# Substitutions in a minibinder against L-dopachrome isomerase

The target is L-dopachrome isomerase from Pectinidae.

Target sequence: MTITKLAIVVRTNVPKSAIQKDFLGQLSSYLAKKYKTETQHVVLEIHGDIMMIRGGQTTPMLNMNIYHNCDMITQATKHDDAGTIAKFVNESVSIPVDRVLVLFFDTRKCT

Starting binder: MSEEERKQARKLMKNADGYLYYNGRFIKLTLEDDDDDEESDISYEEFMRILRRSMPDAARILRLFDEDQ

Co-folded model of the target and the binder:
């Protein structure tokens, strides 16, 4: 019936050279496992070297846009999901958890 | 971008939720105006800028979800 799909667009001021190729695969696999889908249903793009500022600071930061049709992403789960994703980002690319912004876009709510 | 795609992208942006960790908890960011007491490092204007920057991506990405039939 409905296959869970994820499309993720990441924007960060971290240099592309500091983003290892392993991070693409690791993040894709992490999200596929978290939301019980296959990596073939996950599209991920990461844009490094973006000029970004937040709270007057240009220290490392990251915005993650998660486009989904996933029943597991609800108003009741988004807090915890954003927290665990931010921790994963911190452990992977050393961006402080409080500078990771996670945005959720439910593709089923645009038709 | 077609007019229909633009309309779909706007609806997608209107229903977006953002979450940013601050002071031991996540701050929820939406276009609805119930977040005034929780703002610290990100303003409504910054959230709007992020959403506007996301508009070109949205049209392209929505096509990926349509291909499933």
């Amino acid at each position: 019936m409905t296959i869970t799909k994820l499309a993720i667009v990441v924007r960060t001021n971290v240099p592309k050279s500091a983003i290892q190729k392993d991070f693409l695969g690791q993040l894709s696999s992490y999200l596929a496992k978290k939301y019980k889908t296959e990596t073939q249903h996950v599209v991920l793009e990461i844009h490094g070297d973006i000029m970004m500022i937040r709270g007057g600071q240009t220290t490392p930061m990251l915005n993650m846009n998660i486009y989904h049709n996933c029943d597991m992403i609800t108003q009741a789960t988004k807090h915890d999901d954003a927290g665990t994703i931010a921790k994963f980002v911190n452990e992977s690319v050393s961006i402080p958890v409080d500078r990771v912004l996670v945005l959720f876009f439910d593709t089923r709510k645009c038709t | 971008m077609s007019e229909e795609e633009r309309k779909q992208a706007r609806k997608l942006m209107k229903n977006a939720d953002g979450y940013l960790y601050y002071n031991g908890r996540f701050i929820k960011l939406t276009l609805e105006d119930d977040d005034d007491d929780e703002e610290s490092d990100i303003s409504y204007e910054e959230f709007m800028r992020i959403l506007r920057r996301s508009m070109p991506d949205a049209a392209r990405i929505l096509r990926l979800f349509d291909e499933d039939q």

All structures and binding outcomes here are in silico predictions, not measurements.

## Mutant 1

Computationally, the binder carrying leucine 51 to valine, leucine 64 to glycine and phenylalanine 65 to leucine binds far worse than the starting sequence. No reliable pose emerges. Leu51 originally rests on target Phe105, Leu64 on Val43, and Phe65 on a patch including Ala7 and Tyr67. All three side chains shrink, probably costing hydrophobic packing.

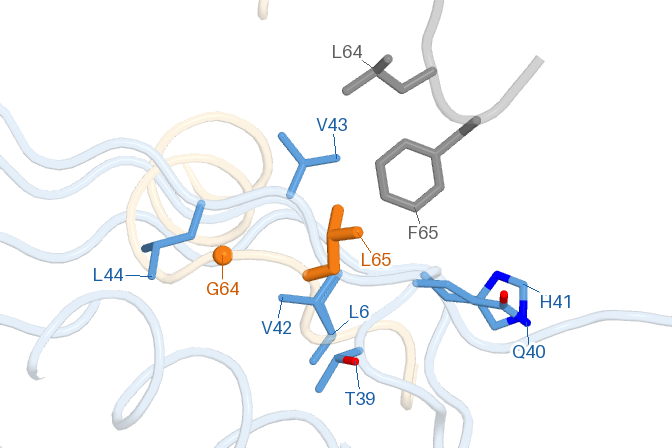
Phe65Leu and Leu64Gly, overlaid on the earlier pose near target Leu6, His41 and Val43, with old side chains gray, new ones orange and target residues blue. Here and below, any dashes link polar atoms that lie close in one sampled model; the text counts only contacts that most of the models share.

## Mutant 2

Once aspartate 57 to glutamate is introduced, the predicted interaction weakens sharply, with no dependable pose. Asp57, in the binder's second helix, pairs with target Arg11. The charge is conserved, so the extra length may fit poorly in this background.

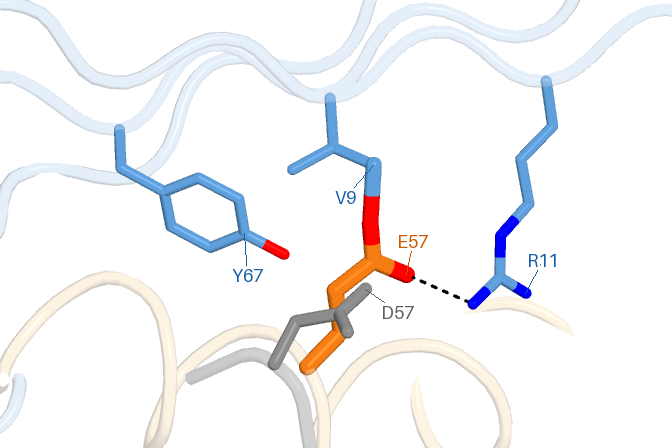
Asp57Glu with target Val9, Arg11 and Tyr67.

## Mutant 3

Should aspartate 17 to glutamate be adopted, the target is expected to be held more tightly. This first-strand residue keeps its salt bridge to target Lys78 and backbone hydrogen bond to Phe104, but loses a hydrogen bond to Gln75. The contacts do not explain the gain. This mutant becomes the parent sequence.

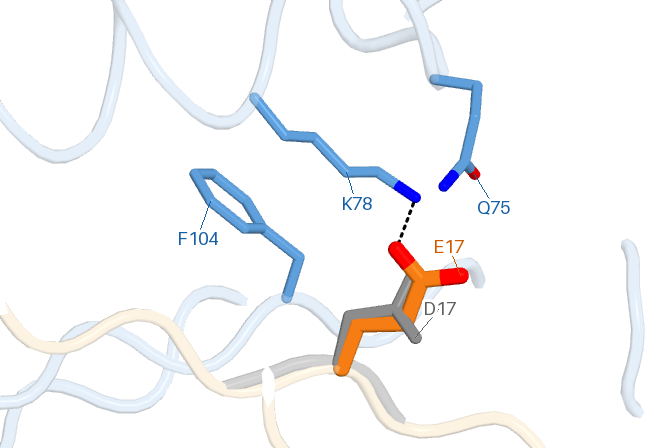
Asp17Glu with target Gln75, Lys78 and Phe104.

## Mutant 4

With methionine 13 to arginine, tyrosine 19 to arginine and arginine 60 to histidine, computed binding falls far below that of the parent sequence. The model cannot place the binder with confidence. Met13 had packed on target Phe105, Tyr19 on Lys78, His79, Ala82 and Phe104, and Arg60 had paired with Glu45. Putting charges into two packing sites is a plausible cause.

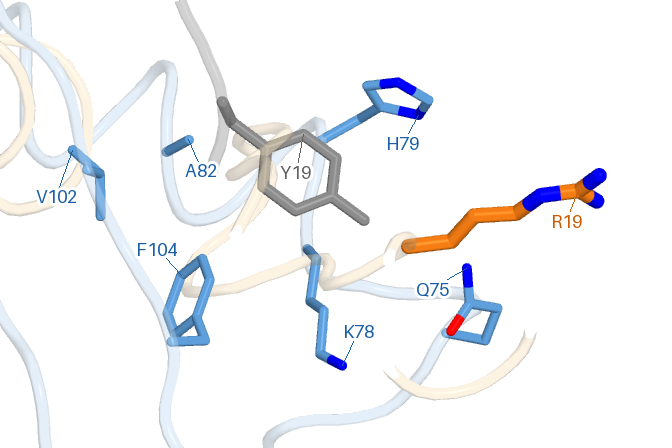
Tyr19Arg, overlaid on the earlier pose near target Lys78, His79, Ala82 and Phe104.

## Mutant 5

Once arginine 60 to glutamate is introduced, the modelled interaction persists essentially unaltered. The salt bridge to target Glu45 disappears and Glu60 finds no steady partner, suggesting that this ion pair contributes little. The parent sequence stays.

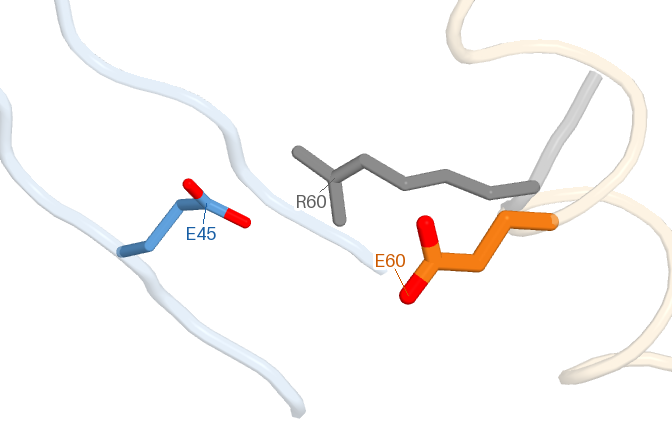
Arg60Glu with target Glu45.

## Mutant 6

Should tyrosine 21 to histidine, aspartate 41 to glutamine and leucine 62 to tyrosine be adopted, the predicted hold is much weaker. Position 21 remains marginal to the interface. Gln41 only grazes target Arg54, where Asp41 had packed, and Tyr62 keeps target Cys110 but loses Thr107. Losing an acid beside an arginine and crowding the target's tail could both contribute.

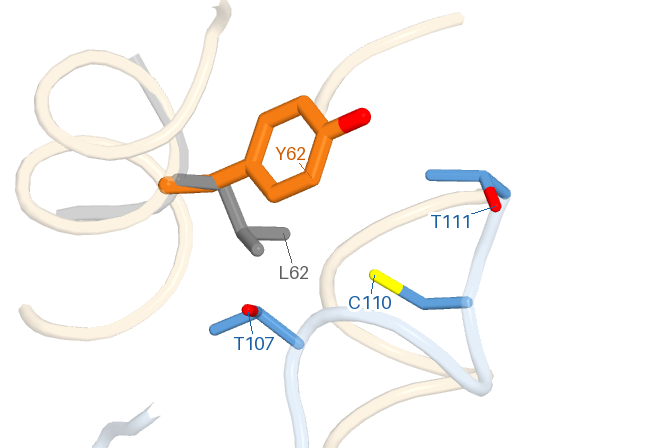
Leu62Tyr with target Thr107, Cys110 and Thr111.

## Mutant 7

Computationally, the binder carrying alanine 16 to leucine, isoleucine 42 to lysine, leucine 64 to phenylalanine and glutamine 69 to lysine compares very unfavorably with the parent sequence. Its pose is uncertain. Ala16, Ile42 and Leu64 had met target Phe105, Leu101 and Val43 respectively, while Gln69 had no lasting contact. Bulk at 16 or charge at 42 may disturb this nonpolar packing.

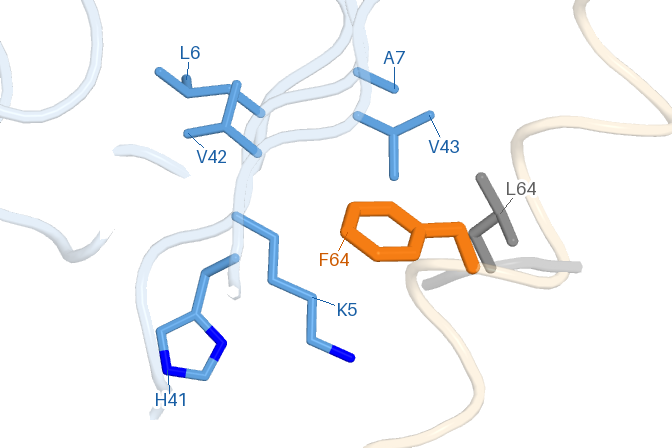
Leu64Phe with target Lys5, Ala7, His41 and Val43.

## Mutant 8

Once alanine 58 to leucine is introduced, the predicted interaction weakens greatly. Ala58 brushes target Tyr67, whereas Leu58 makes no stable target contact. Binder Met13 also loses target Phe105, and binder Ile61 loses Ala7, so the larger side chain may displace the helices.

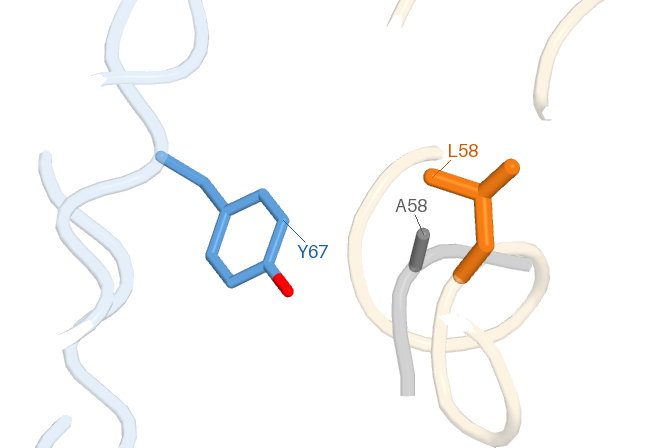
Ala58Leu with target Tyr67.

## Mutant 9

Should glutamine 8 to arginine, glycine 18 to alanine and phenylalanine 26 to tryptophan be adopted, a tighter hold is predicted. Arg8 still lies against target Cys110, and Trp26 covers the same target His79, Ala82 and Gly83 with a larger ring. Ala18 packs on target Leu101 and Leu103, which glycine scarcely reached. Added nonpolar surface may help, though no single substitution can be credited. All three enter the parent sequence.

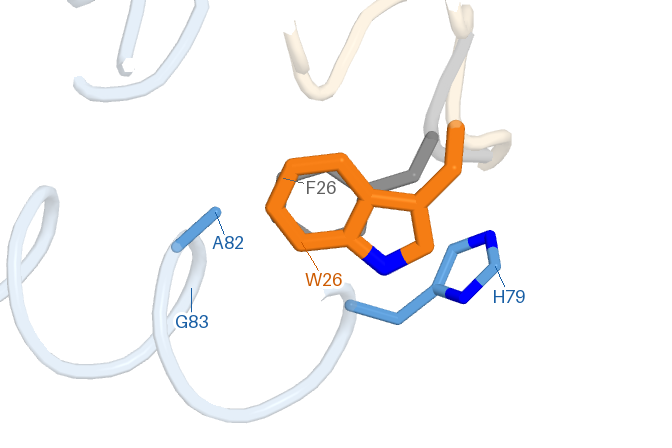
Phe26Trp with target His79, Ala82 and Gly83.

## Mutant 10

With isoleucine 42 to valine, isoleucine 50 to valine, arginine 53 to lysine and phenylalanine 65 to methionine, computed binding is far poorer than for the parent sequence. No convincing complex forms. The valines shorten side chains that faced target Leu101 and Leu103, while Lys53 preserves a positive charge that sat near target Arg11. With the Phe65 ring also gone, lost packing is the likely explanation.

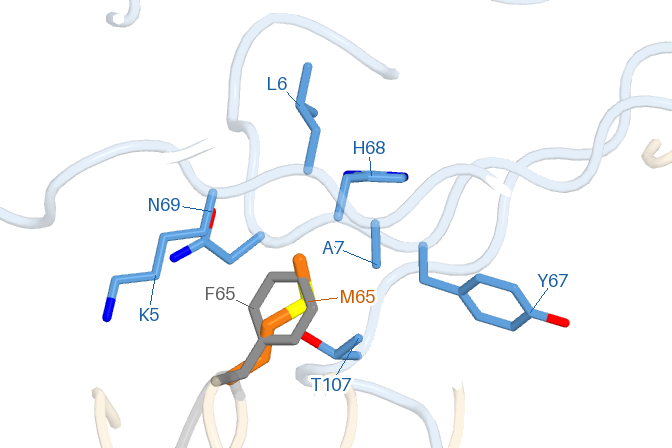
Phe65Met with target Lys5, Ala7, Tyr67 and Thr107.

## Mutant 11

Once tyrosine 19 to threonine, glutamate 46 to arginine and isoleucine 50 to tryptophan are introduced, the modelled interaction weakens drastically, leaving the pose unresolved. Thr19 lacks the ring that lay against the target's helix, Arg46 may repel former salt-bridge partner Arg54, and Trp50 may crowd target Leu103. Their effects cannot be separated.

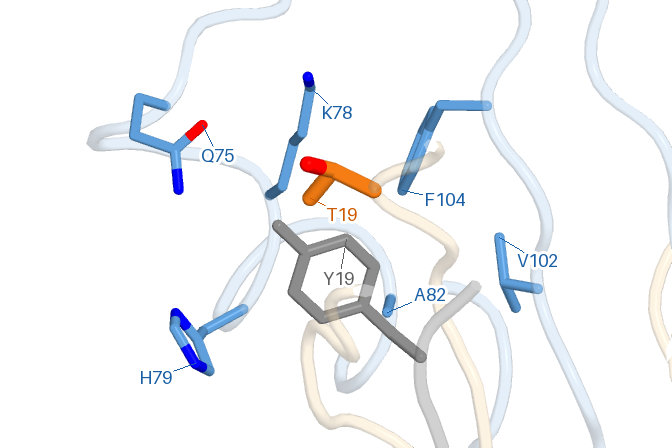
Tyr19Thr, overlaid on the earlier pose near target Lys78, His79, Ala82 and Phe104.

## Mutant 12

Should tyrosine 19 to phenylalanine, aspartate 41 to tyrosine and phenylalanine 65 to methionine be adopted, the target is expected to be held far more weakly. There is no trustworthy pose. Position 19 loses only a hydroxyl, but Tyr41 replaces a small acid nestled against target Arg54 and Gly55, and Met65 again removes a broadly packed ring. The last two seem likelier causes.

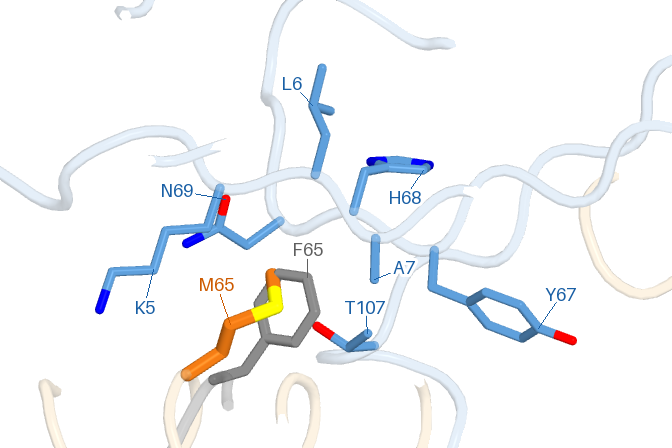
Phe65Met with target Leu6, Tyr67, His68 and Asn69.

## Mutant 13

Computationally, the binder carrying tyrosine 19 to glutamate binds much less favorably than the parent sequence. Glu19 keeps the backbone hydrogen bond to target Val102 and still touches Lys78, Ala82 and Phe104, but loses His79 and forms no salt bridge. Neighboring binder residues Ala18 and Leu20 also lose contacts. This lone substitution suggests that strand pairing needs support from tyrosine's broad ring.

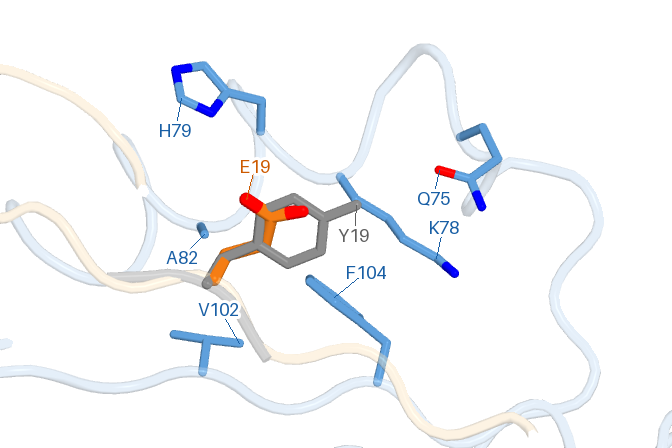
Tyr19Glu with target Lys78, His79, Ala82, Val102 and Phe104.

## Mutant 14

Once lysine 11 to isoleucine, glutamate 46 to aspartate, aspartate 57 to glutamate and leucine 64 to phenylalanine are introduced, the predicted interaction strengthens. Ile11 packs on target Cys110 and Thr111, giving up a hydrogen bond. Asp46 releases target Arg54, which now pairs with binder Asp41. Whereas Asp57 only skimmed target Val9 and Tyr67, Glu57 packs on both, pairs with Arg11 and hydrogen-bonds to Asn65 and Tyr67. Phe64 extends its packing from target Val43 to Lys5, Ala7 and His41.

Glu57 fared badly alone in mutant 2, as did the group containing Phe64 in mutant 7, so context appears to matter. All four substitutions join the parent sequence.

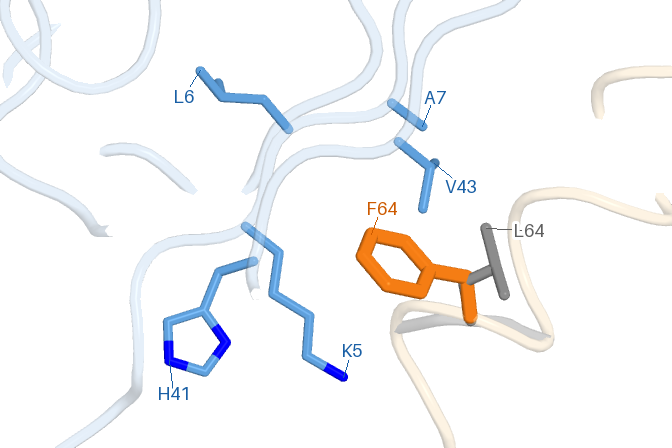
Leu64Phe with target Lys5, Ala7, His41 and Val43.

## Mutant 15

Should alanine 18 to glycine, isoleucine 42 to tyrosine, leucine 51 to valine and arginine 60 to leucine be adopted, the predicted hold is weaker. Gly18 largely withdraws from target Leu101 and Leu103, Tyr42 trades Arg54 and Leu101 for Gly55, and Val51 loses Phe105. Binder Asp41 also releases target Arg54. Leu60 forfeits the bridge to target Glu45, but mutant 5 tolerated that, so reduced packing probably matters more.

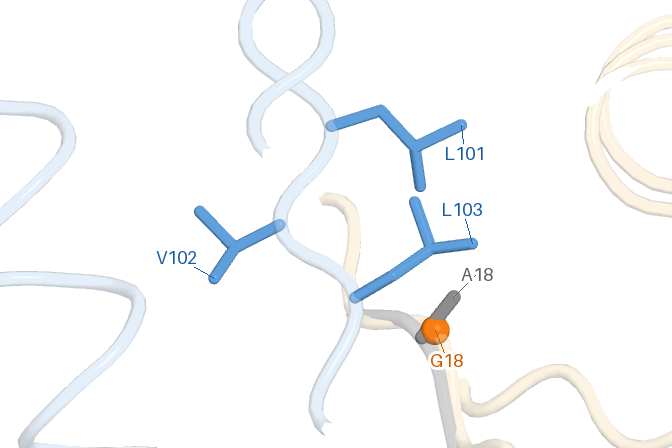
Ala18Gly with target Leu101, Val102 and Leu103.

## Mutant 16

With arginine 8 to isoleucine, glutamate 17 to histidine and alanine 18 to valine, computed binding is far worse than for the parent sequence. No clear pose remains. Arg8 had touched target Cys110. His17 removes the acid that engaged target Lys78 and Gln75, and branched Val18 may overfill the space beside Leu101 and Leu103.

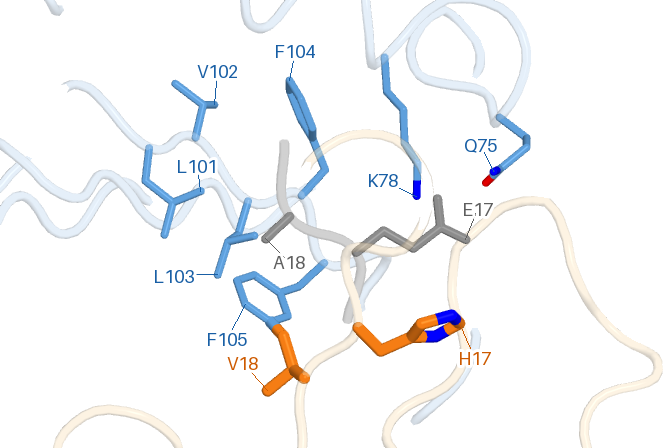
Glu17His and Ala18Val with target Gln75, Lys78 and Leu101 through Phe105.

## What the predictions favor

Mutant 14 is the best design, combining the substitutions of mutants 3, 9 and 14. It has a confidently modelled interface and is predicted to bind far better than the starting sequence.

Final binder: MSEEERKRARILMKNAEAYLYYNGRWIKLTLEDDDDDEESDISYEDFMRILRRSMPEAARILRFFDEDQ

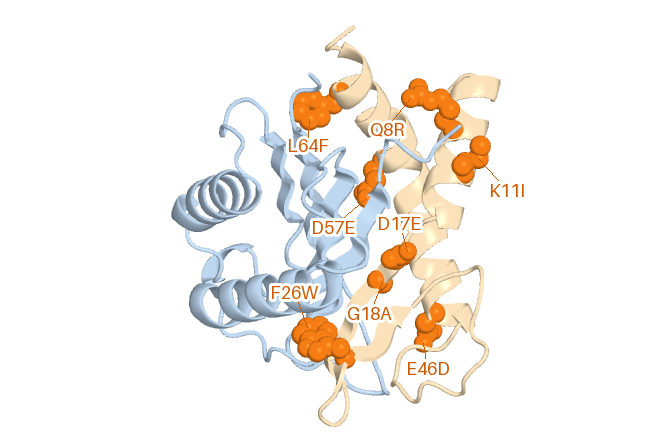
The final complex, with the target pale blue, the binder pale orange and side chains that differ from the start as orange spheres.

The predictions favor a binder strand paired with target Val102 and Phe104. It carries glutamate at 17 for target Lys78, alanine at 18 for Leu101 and Leu103, and tyrosine at 19, which joins binder Trp26 against the target's helix.

Binder positions 12, 13, 16 and 51 supply nonpolar cover for target Phe105, while Ile61, Phe64 and Phe65 spread over the sheet around target Ala7. Acids at binder 41 and 57 meet target Arg54 and Arg11, although glutamate at 57 is favored only in the final combination. The salt bridge from binder 60 appears dispensable.

The clearest things to avoid are glutamate at binder 19 and leucine at 58. Evidence from grouped substitutions also argues against shrinking residues 51 and 65, removing the acids at 17 and 41, or putting charges into nonpolar packing sites.